# Reading a Binder Interface on Spt5: Strand Edge, Greasy Helix, Proline Loop

The chemical problem here is a mixed surface. The target offers a strand (residues 41 to 45) whose backbone can pair with a partner strand. Beside it lie a helix face lined with Y23, A26, H27 and Y30, a loop containing P47, and a greasy patch around F83 and I90. Acidic residues E56, E58 and E87 are dotted among them. A binder must pair with the strand, bury oil against oil, and still place its charges sensibly.

The target is the transcription elongation factor Spt5 from Thermofilaceae, possibly one domain of it. Both structures and outcomes are computed, not measured; they are what a prediction model expects, and real binding may differ.

Target sequence: MEPVSAQKSPRFYAFRVTAGQEYNVAHLLYNRASKGRYRVNSIVVVPGVKGLVFIECEAIYEAQKLVAGMKHVRGAVKGAISFEEMESFIKPKPVVEIVRVGDVVEIIRGPFAGMRGKIVSIDPARNEVKVELAEAVYVLPVTINAEDIKVVKRAGE

The binder is a 93-residue miniprotein. Its strand 2 pairs with the target strand, strand 1 runs over the target's helix face, and helix 2 covers the F83 and I90 side.

Starting binder sequence: SKLKKLIPIPYMTPNGEKGIIIINLSVDLDDEESKKYVKEMEKEYKKFQKEYEEIKKRNDEKSKEELQKLFQKDPLKLLRIKYEFRRSINLSQ

Co-folded model of the target and the binder:
């Protein structure tokens, strides 16, 4: 029994760029690709991943043609990245996964909407956080659905 | 295919970090699967454009939050449609 010969999955290639220039480089790549004929399927800048721009191509030499001589591009990173790996990078993370104890949040829905407080505990399994309200005088922390908060200030700022 | 352009789709994490996905919508094939893919991509892109323009028009406090939610969701959807199409042509070999 032969394995499926469809080994040709979408491949992404990472290029090192000057930190802080990722969005600018993506814009330059977009402009260049719009004006020429390049065999490039997509270009991705992942939030929070500094110094990298990802280019989807059949082979790395196609991406290298696109970046040739471009300001802020330093070179290719070794290896190809699968779509599944890229999807995990670019998928928006649930709020409960990105918040930390000590973050200051604002409640945006429910009976406590408009109030601010500090996260004192996080329950990822229930998608809930406990928030100690800023205006409360040491009353018990309230349990809020993680989708009903937004971060105002990160812990340690 | 008539749709032969790159579409830039900004997106953002809940904590405000910005990213971008630029998708090449060009397809060189003229078979039924390629036509279906182009039609689906055009439909989703037009839906995204319409929603974006409507939110921008209101330009109120609520619209900022709605744009953020829009930018967190739809870019991944478009990239997923592209991925499913590319896998389907590989498996049909």
């Amino acid at each position: 029994m032969e394995p499926v010969s469809a080994q040709k999955s979408p491949r992404f290639y990472a290029f090192r760029v000057t930190a802080g220039q990722e969005y600018n480089v993506a814009h330059l790549l977009y402009n260049r690709a719009s004006k020429g004929r390049y065999r490039v399927n997509s270009i991705v800048v992942v939030p929070g991943v500094k110094g990298l721009v990802f280019i989807e191509c059949e082979a790395i030499y196609e991406a290298q043609k696109l970046v040739a001589g471009m300001k802020h591009v330093r070179g290719a990173v070794k290896g190809a990245i699968s779509f599944e790996e890229m999807e995990s990078f670019i998928k928006p993370k649930p709020v409960v996964e990105i918040v930390r104890v000590g973050d200051v949040v604002e409640i945006i829905r429910g009976p406590f909407a408009g109030m601010r407080g500090k996260i004192v505990s996080i329950d990822p399994a229930r998608n809930e956080v406990k928030v100690e309200l800023a205006e409360a005088v040491y009353v018990l922390p309230v349990t809020i659905n993680a989708e009903d908060i937004k971060v105002v200030k990160r812990a340690g700022e | 295919s008539k749709l032969k352009k790159l579409i830039p789709i900004p997106y953002m994490t809940p904590n405000g970090e910005k990213g971008i996905i630029i998708i090449n919508l060009s397809v060189d094939l003229d078979d039924e699967e390629s036509k279906k893919y182009v039609k689906e991509m055009e439909k989703e892109y037009k839906k995204f454009q319409k929603e974006y323009e409507e939110i921008k028009k209101r330009n109120d406090e609520k619209s900022k939050e709605e744009l953020q939610k829009l930018f967190q969701k739809d870019p991944l959807k478009l990239l997923r449609i592209k991925y499913e199409f590319r896998r389907s042509i590989n498996l049909s070999q």

## Outer positions and the middle of strand 2

Trial 1 combines three swaps, K4R, Q72R and N90K. Their binding outcome, with the starting design as the point of comparison, is a predicted gain, so all three enter the running best. At the end of helix 2, N90's side chain H-bonds to the backbone of target K8; K90 only grazes Q7. R4, on strand 1, lightly meets N41, and R72, on helix 2, has no steady contact. These local changes don't explain the gain. The pose also shifts, bringing binder Y45 against H27 and Y30, which may matter more.

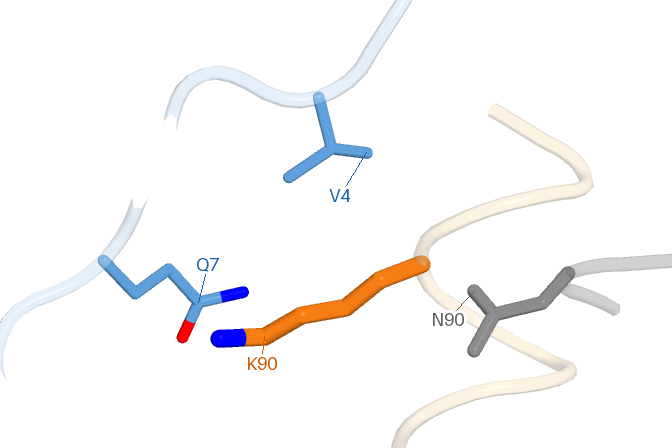
Close-up of N90K near target residues V4 and Q7, with the old side chain in gray, the new one in orange and the target in blue. The close-ups each come from a single predicted structure, whose polar contacts are dashed; the text follows the consensus of the predictions, so the two can differ.

Trial 2, outcome of I21N with Q49M: predicted to destabilize the complex with the target severely. The running best stays. I21, in strand 2, presses on V44 and I90, while Q49, on helix 1, H-bonds to Y23 and rests on H27. The model can't settle on a placement for the variant, so its new contacts are unknown. A polar asparagine probably suits the oily V44 and I90 pocket poorly, though Q49M could share the blame.

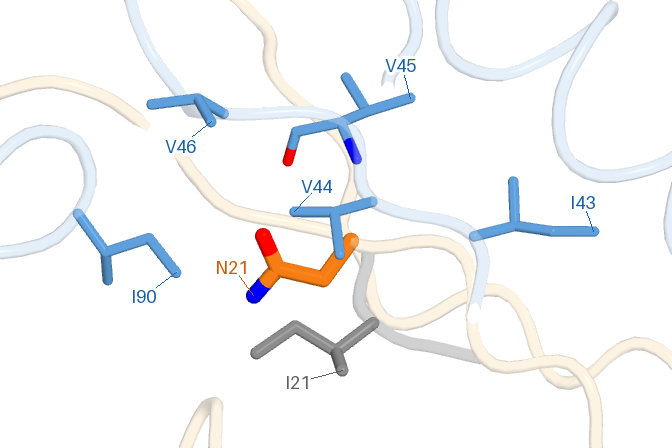
Close-up of I21N, laid onto the earlier design's pose, near I43, V44, V45, V46 and I90.

Trial 3: introduce E17M and Q49P and what you get is a predicted decline in binding, plain but not drastic. Neither swap is kept. At the start of strand 2, M17 touches the same P47 and G48 that E17 did. P49 loses Q49's contacts with Y23 and H27, and Y45 lets go of H27 and Y30 as the pose shifts. Proline also fits poorly inside a helix, a likely reason for the decline, but the pair was never separated.

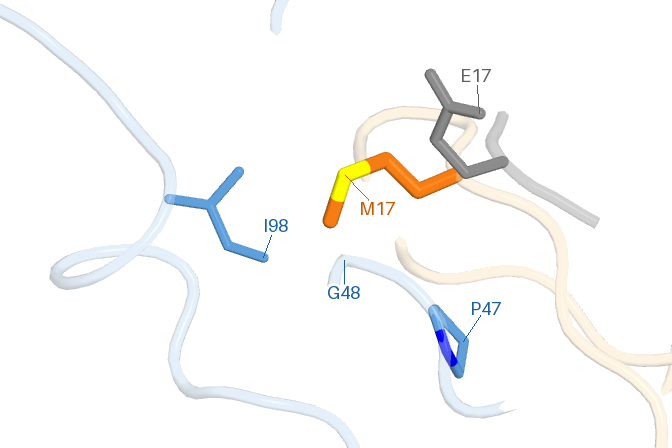
Close-up of E17M, with the old binder laid onto the new pose, near P47, G48 and I98.

Trial 4: in the G19V, Q93W variant, the binder's hold on the target is predicted to be much weaker. The running best is unchanged. G19, in strand 2, sits lightly against Y23, V45 and P47; Q93, at the chain's tail, has no steady contact. The variant has no trustworthy pose to inspect. Valine's extra bulk may crowd a spot where glycine just fits, but W93 can't be ruled out as a cause.

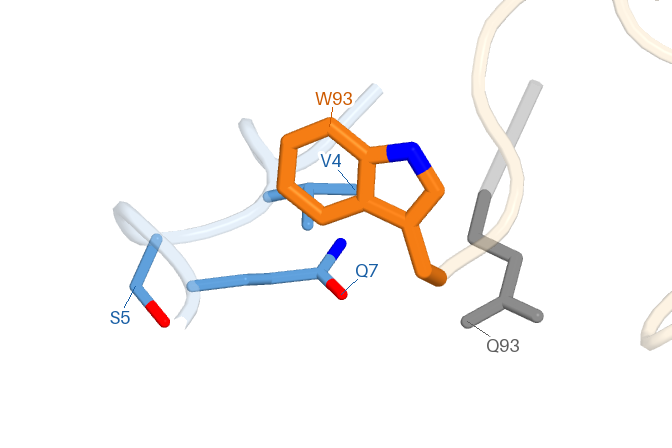
Close-up of Q93W, laid onto the earlier design's pose, near V4, S5 and Q7.

## The strand-pairing edge

Trial 5: per the model, I22L probably lowers affinity for the target, and by a lot. I22 therefore stays. This strand 2 residue does two jobs: its backbone pairs with the backbone of I43, and its side chain fills a space between A26, Y30 and I43. Leucine is just as oily and the same size, but it branches at a different point. The likely lesson is that shape matters here as well as greasiness, although no reliable pose shows how L22 would sit.

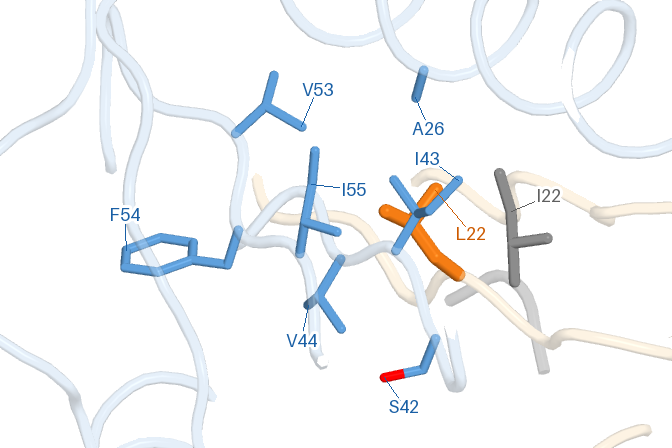
Close-up of I22L, laid onto the earlier design's pose, near A26, S42, I43, V44, V53, F54 and I55.

Trial 6 pairs I22L with K82H. This variant, modelled in complex with the target, is seemingly a far weaker binder, and it is set aside. K82, on helix 2, forms a salt bridge with target E56, which histidine, often uncharged, would hold less dependably. Yet I22L alone already brings a large predicted loss, so this trial can't tell us what K82H costs. Again the model gives no dependable new contacts.

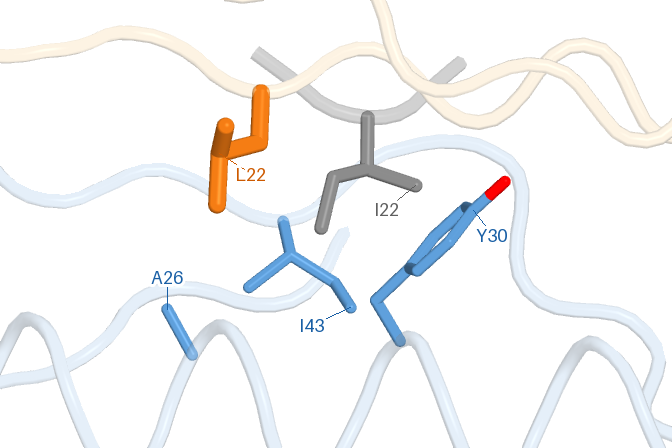
Close-up of I22L near A26, Y30 and I43.

Trial 7: the binding outcome for Y11F with Q93S, with the running best as the point of comparison, is a predicted wash. The running best stays as it was. On strand 1, F11 keeps Y11's packing on P47 and I90. Y11 has no H-bond to the target in the running best, so losing its hydroxyl plausibly costs little. S93, like Q93, has no steady contact. Elsewhere, R4 gains contacts with G36 and R37 while Y45 loses H27 and Y30.

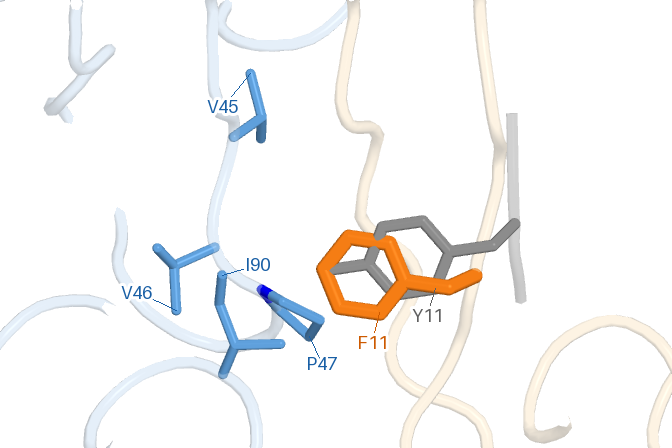
Close-up of Y11F near V45, V46, P47 and I90.

Trial 8, outcome of N24I: predicted to stabilize the complex with the target, a plain gain. I24 joins the running best. N24, in strand 2, pairs backbone to backbone with N41, and its side chain H-bonds to the backbone of V40. I24 gives up that side-chain bond, keeps the backbone pairing, and packs on both V40 and N41. Isoleucine's added oily surface probably more than repays the lost bond. In the shifted pose, R4 also H-bonds to the backbones of A33 and G36, which may help.

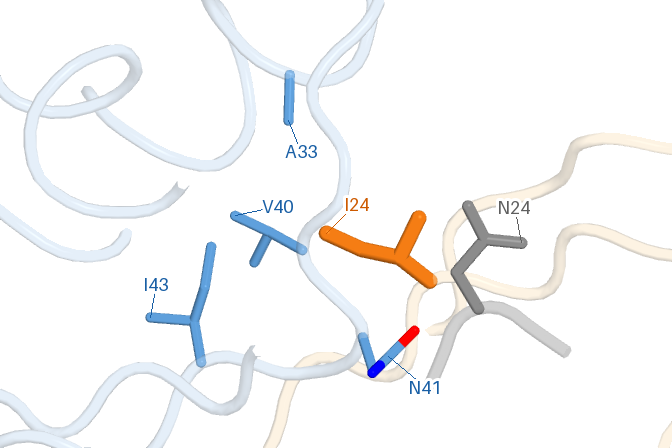
Close-up of N24I, with the old binder laid onto the new pose, near A33, V40, N41 and I43.

## Helix 2 against the greasy patch, and strand 1 on the helix face

Trial 9: introduce Y83G and what you get is a steep predicted decline in binding. Y83 is retained. On helix 2, its ring lies against P10 and F83 of the target. Glycine has no side chain to fill that space, and it also tends to loosen helices. Either effect could explain the result; the model's lack of a firm pose doesn't let us choose between them.

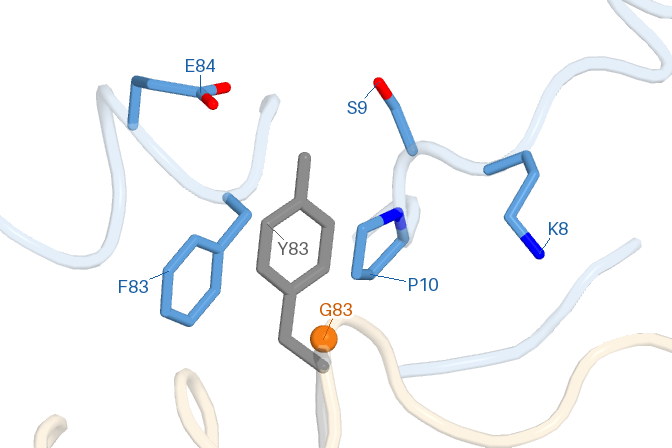
Close-up of Y83G, laid onto the earlier design's pose, near K8, S9, P10, F83 and E84.

Trial 10: in the N15W, L79Q variant, the binder's hold on the target is predicted to be much weaker. The running best is untouched. N15 sits in the loop between the strands with no steady target contact, whereas L79, on helix 2, packs on F83. Glutamine would put a polar group against that aromatic ring, a plausible source of trouble. But the swaps came together and no secure pose emerges, so W15 may contribute too.

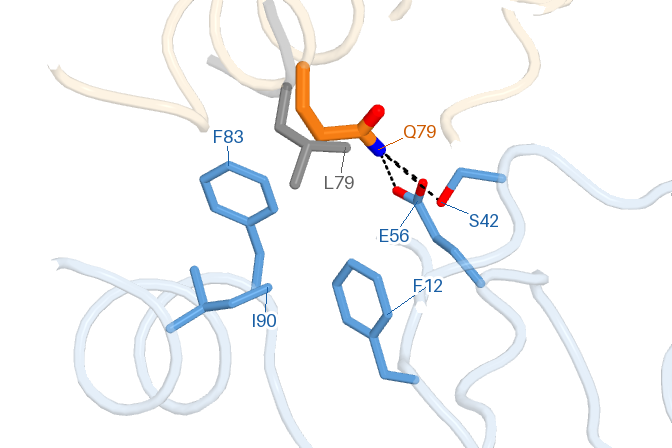
Close-up of L79Q near F12, S42, E56, F83 and I90.

Trial 11: per the model, L6R with Y11P probably lowers affinity for the target sharply. Both original residues remain. On strand 1, L6 nestles against Y30, A33 and S34, and Y11 packs on P47 and I90. Arginine brings a charge to a mostly oily spot, while proline, which can't offer a backbone NH, may disturb the strand. Either could be responsible, and the model provides no clear arrangement to examine.

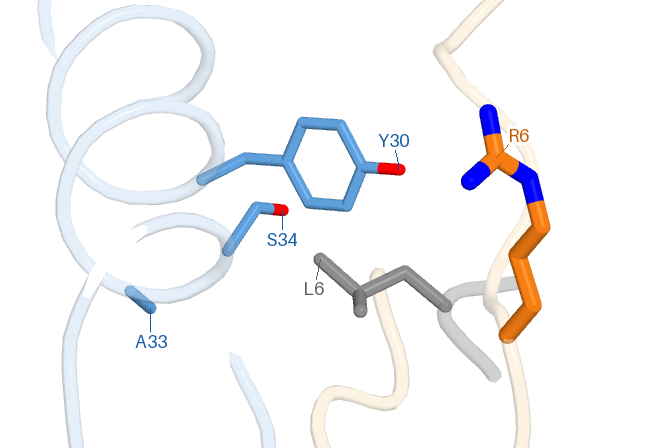
Close-up of L6R near Y30, A33 and S34.

Trial 12 joins P8K, on strand 1, to P75I, on helix 2. The variant, modelled in complex with the target, is seemingly a stronger binder, and both swaps enter the running best. K8 keeps P8's contact with Y30 and adds H27. I75 turns a light touch on I90 into packing on V44 and I90, a sensible home for an oily side chain. K69 and R72 also reach P92 and V46, while Y11 and T13 leave P47. The separate share of each swap is unknown.

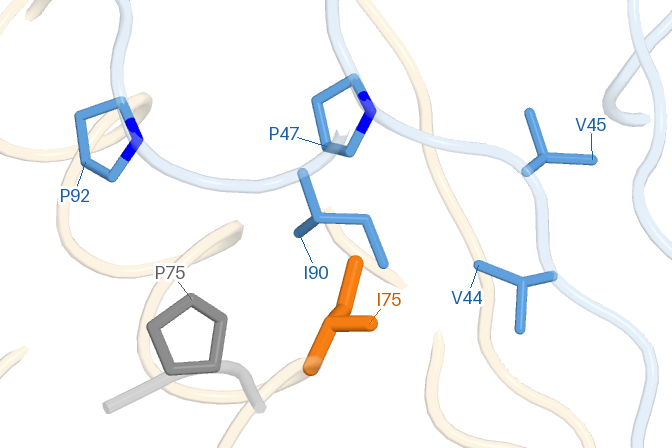
Close-up of P75I near V44, V45, P47, I90 and P92.

Trial 13: the binding outcome for L6S with I22V, with the running best as the point of comparison, is a large predicted loss. Neither swap is carried forward. This time the new contacts are visible. S6 keeps Y30 but loses A33 and S34; V22 keeps Y30, I43 and its backbone pairing but loses A26. Both new side chains are smaller, so lost packing is the natural suspect, without showing which position matters more.

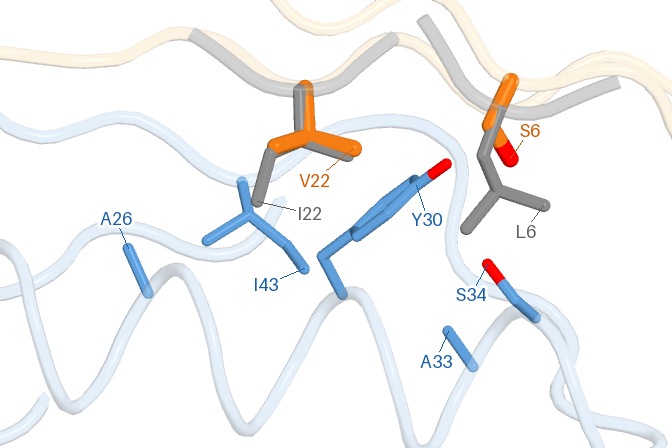
Close-up of I22V and L6S near Y23's helix neighbours A26, Y30, A33 and S34, and strand residue I43.

## The rest of the strand face and the far side of helix 2

Trial 14, outcome of I20S: predicted to destabilize the complex with the target severely. I20 stays. In strand 2, I20 pairs backbone to backbone with V45 and lays its side chain on Y23 and V45. Serine is small and polar, so it probably gives up most of that oily contact. The swap stands alone, so the predicted loss belongs to it, even though its pose is too uncertain to read.

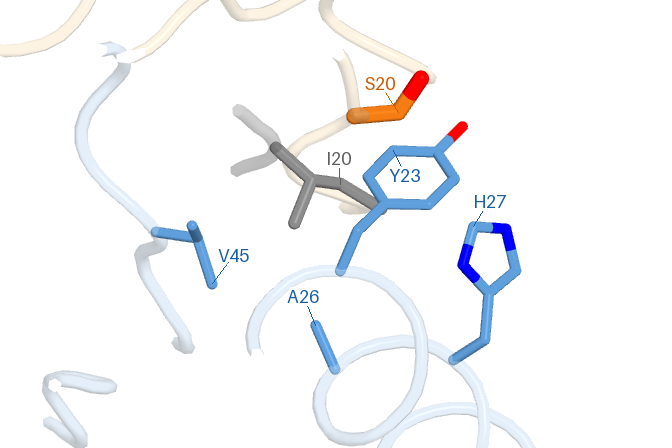
Close-up of I20S, laid onto the earlier design's pose, near Y23, A26, H27 and V45.

Trial 15: introduce I20Y and I22W and what you get is a drastic predicted decline in binding. The running best keeps both isoleucines. These are the two strand 2 positions facing Y23, A26 and Y30, with backbone pairing to V45 and I43. Tyrosine and tryptophan are much bulkier, and crowding is a reasonable guess. Without a believable pose, we can't say where a clash would fall or which swap is worse.

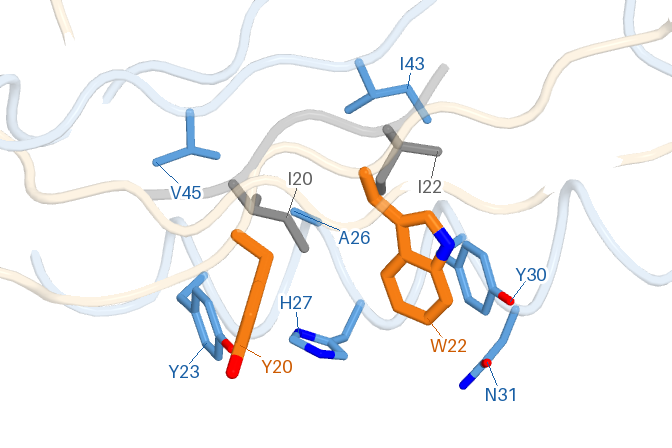
Close-up of I22W and I20Y, laid onto the earlier design's pose, near Y23, A26, H27, Y30, N31, I43 and V45.

Trial 16: in the R4Y, Y83S variant, the binder's hold on the target is predicted to be much weaker. Both swaps are dropped. On strand 1, R4's side chain H-bonds to the backbone of A33, despite the like charge of nearby R37. On helix 2, Y83 packs on P10. Serine lacks the ring that makes this contact, and Y83G alone also fared badly, so Y83S is a likely contributor. R4Y's share stays open.

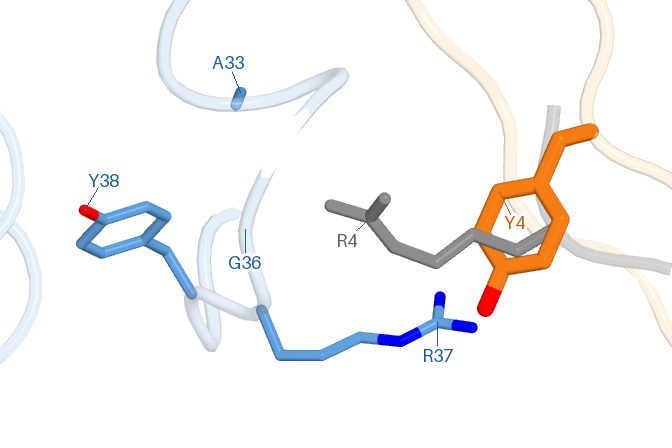
Close-up of R4Y, laid onto the earlier design's pose, near A33, G36, R37 and Y38.

Trial 17: per the model, I20M with K69N probably boosts affinity for the target, a plain gain. Both swaps enter the running best. M20 keeps the backbone pairing with V45 and the packing on Y23, and trades side-chain contact with V45 for A26. Methionine's long, flexible, oily chain plausibly suits this spot. On helix 2, N69 still packs on P92, as K69 did. R72 loses an H-bond to the backbone of F89, and neither swap was tested alone.

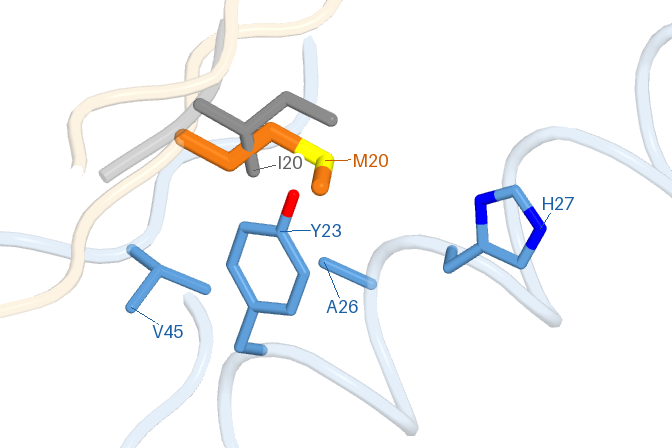
Close-up of I20M near Y23, A26, H27 and V45.

Trial 18 places L79D and R86L together on helix 2. The variant, modelled in complex with the target, is seemingly a far weaker binder, and the running best stands. L79 packs on F12 and F83; D79 only brushes F83, as expected when a charged group replaces an oily one. R86 lightly touches N41 and E58, and L86 touches nothing steadily. Contacts from Q68, N69 and R72 to P47, P92 and V46 vanish too. L79D is the likelier culprit, but this isn't isolated.

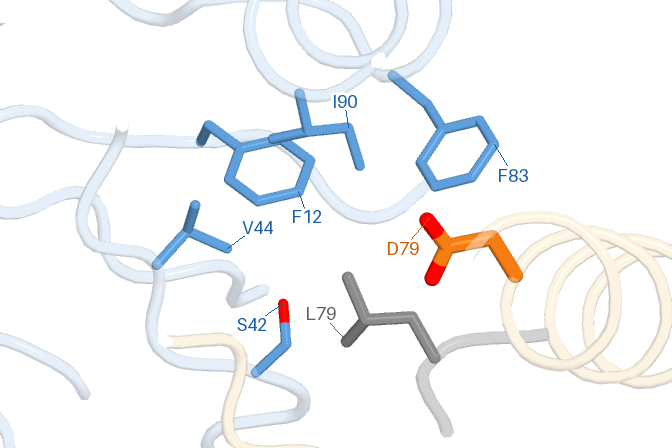
Close-up of L79D near F12, S42, V44, F83 and I90.

The overall best is therefore the design reached in trial 17, predicted to bind far better than the starting one.

Final binder sequence: SKLRKLIKIPYMTPNGEKGMIIIILSVDLDDEESKKYVKEMEKEYKKFQKEYEEIKKRNDEKSKEELQNLFRKDILKLLRIKYEFRRSIKLSQ

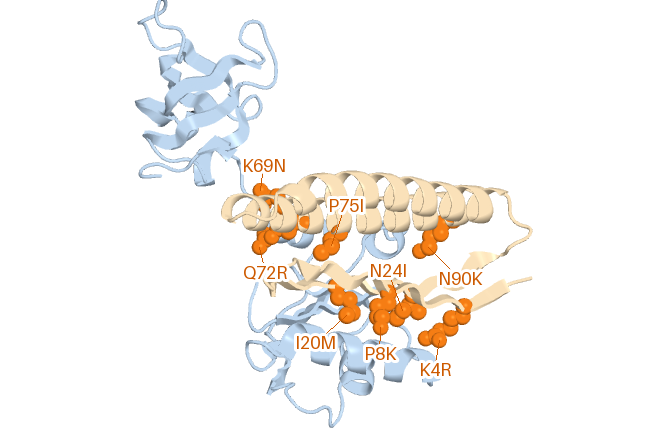
The whole final complex, with the target in pale blue, the binder in pale orange and the side chains that differ from the start as orange spheres.

## What this target wants from a binder

The predictions favor a binder built around strand 2. Position 22 wants isoleucine: leucine alone is predicted to cost a great deal, and valine and tryptophan also appear in much weaker variants, though alongside other swaps. Position 20 wants a long oily side chain. Isoleucine serves and methionine appears in a better variant, while serine alone fares badly and tyrosine does so in company. Position 21 seems to want grease against V44 and I90, and position 24 gains from isoleucine over asparagine. Glycine at 19 looks safest left alone.

On strand 1, leucine at 6 suits the surface of Y30, A33 and S34; arginine and serine there both occur in much weaker variants, each with a partner swap. Position 11 accepts tyrosine or phenylalanine about equally. Lysine at 8 and arginine at 4 sit in favored designs, but their own contributions are unproven.

On helix 2, the predictions favor leucine at 79 against F12 and F83, an aromatic ring at 83 against P10 and F83, and probably isoleucine at 75 against V44, P47 and I90. R80 and K82 form salt bridges with E87 and E56 in the final model, a sensible use of positive charge that no trial tests cleanly.

What to avoid, then, is polar or charged side chains where the target is oily, loss of the ring at 83, and changes of shape at 22, even to an equally greasy residue.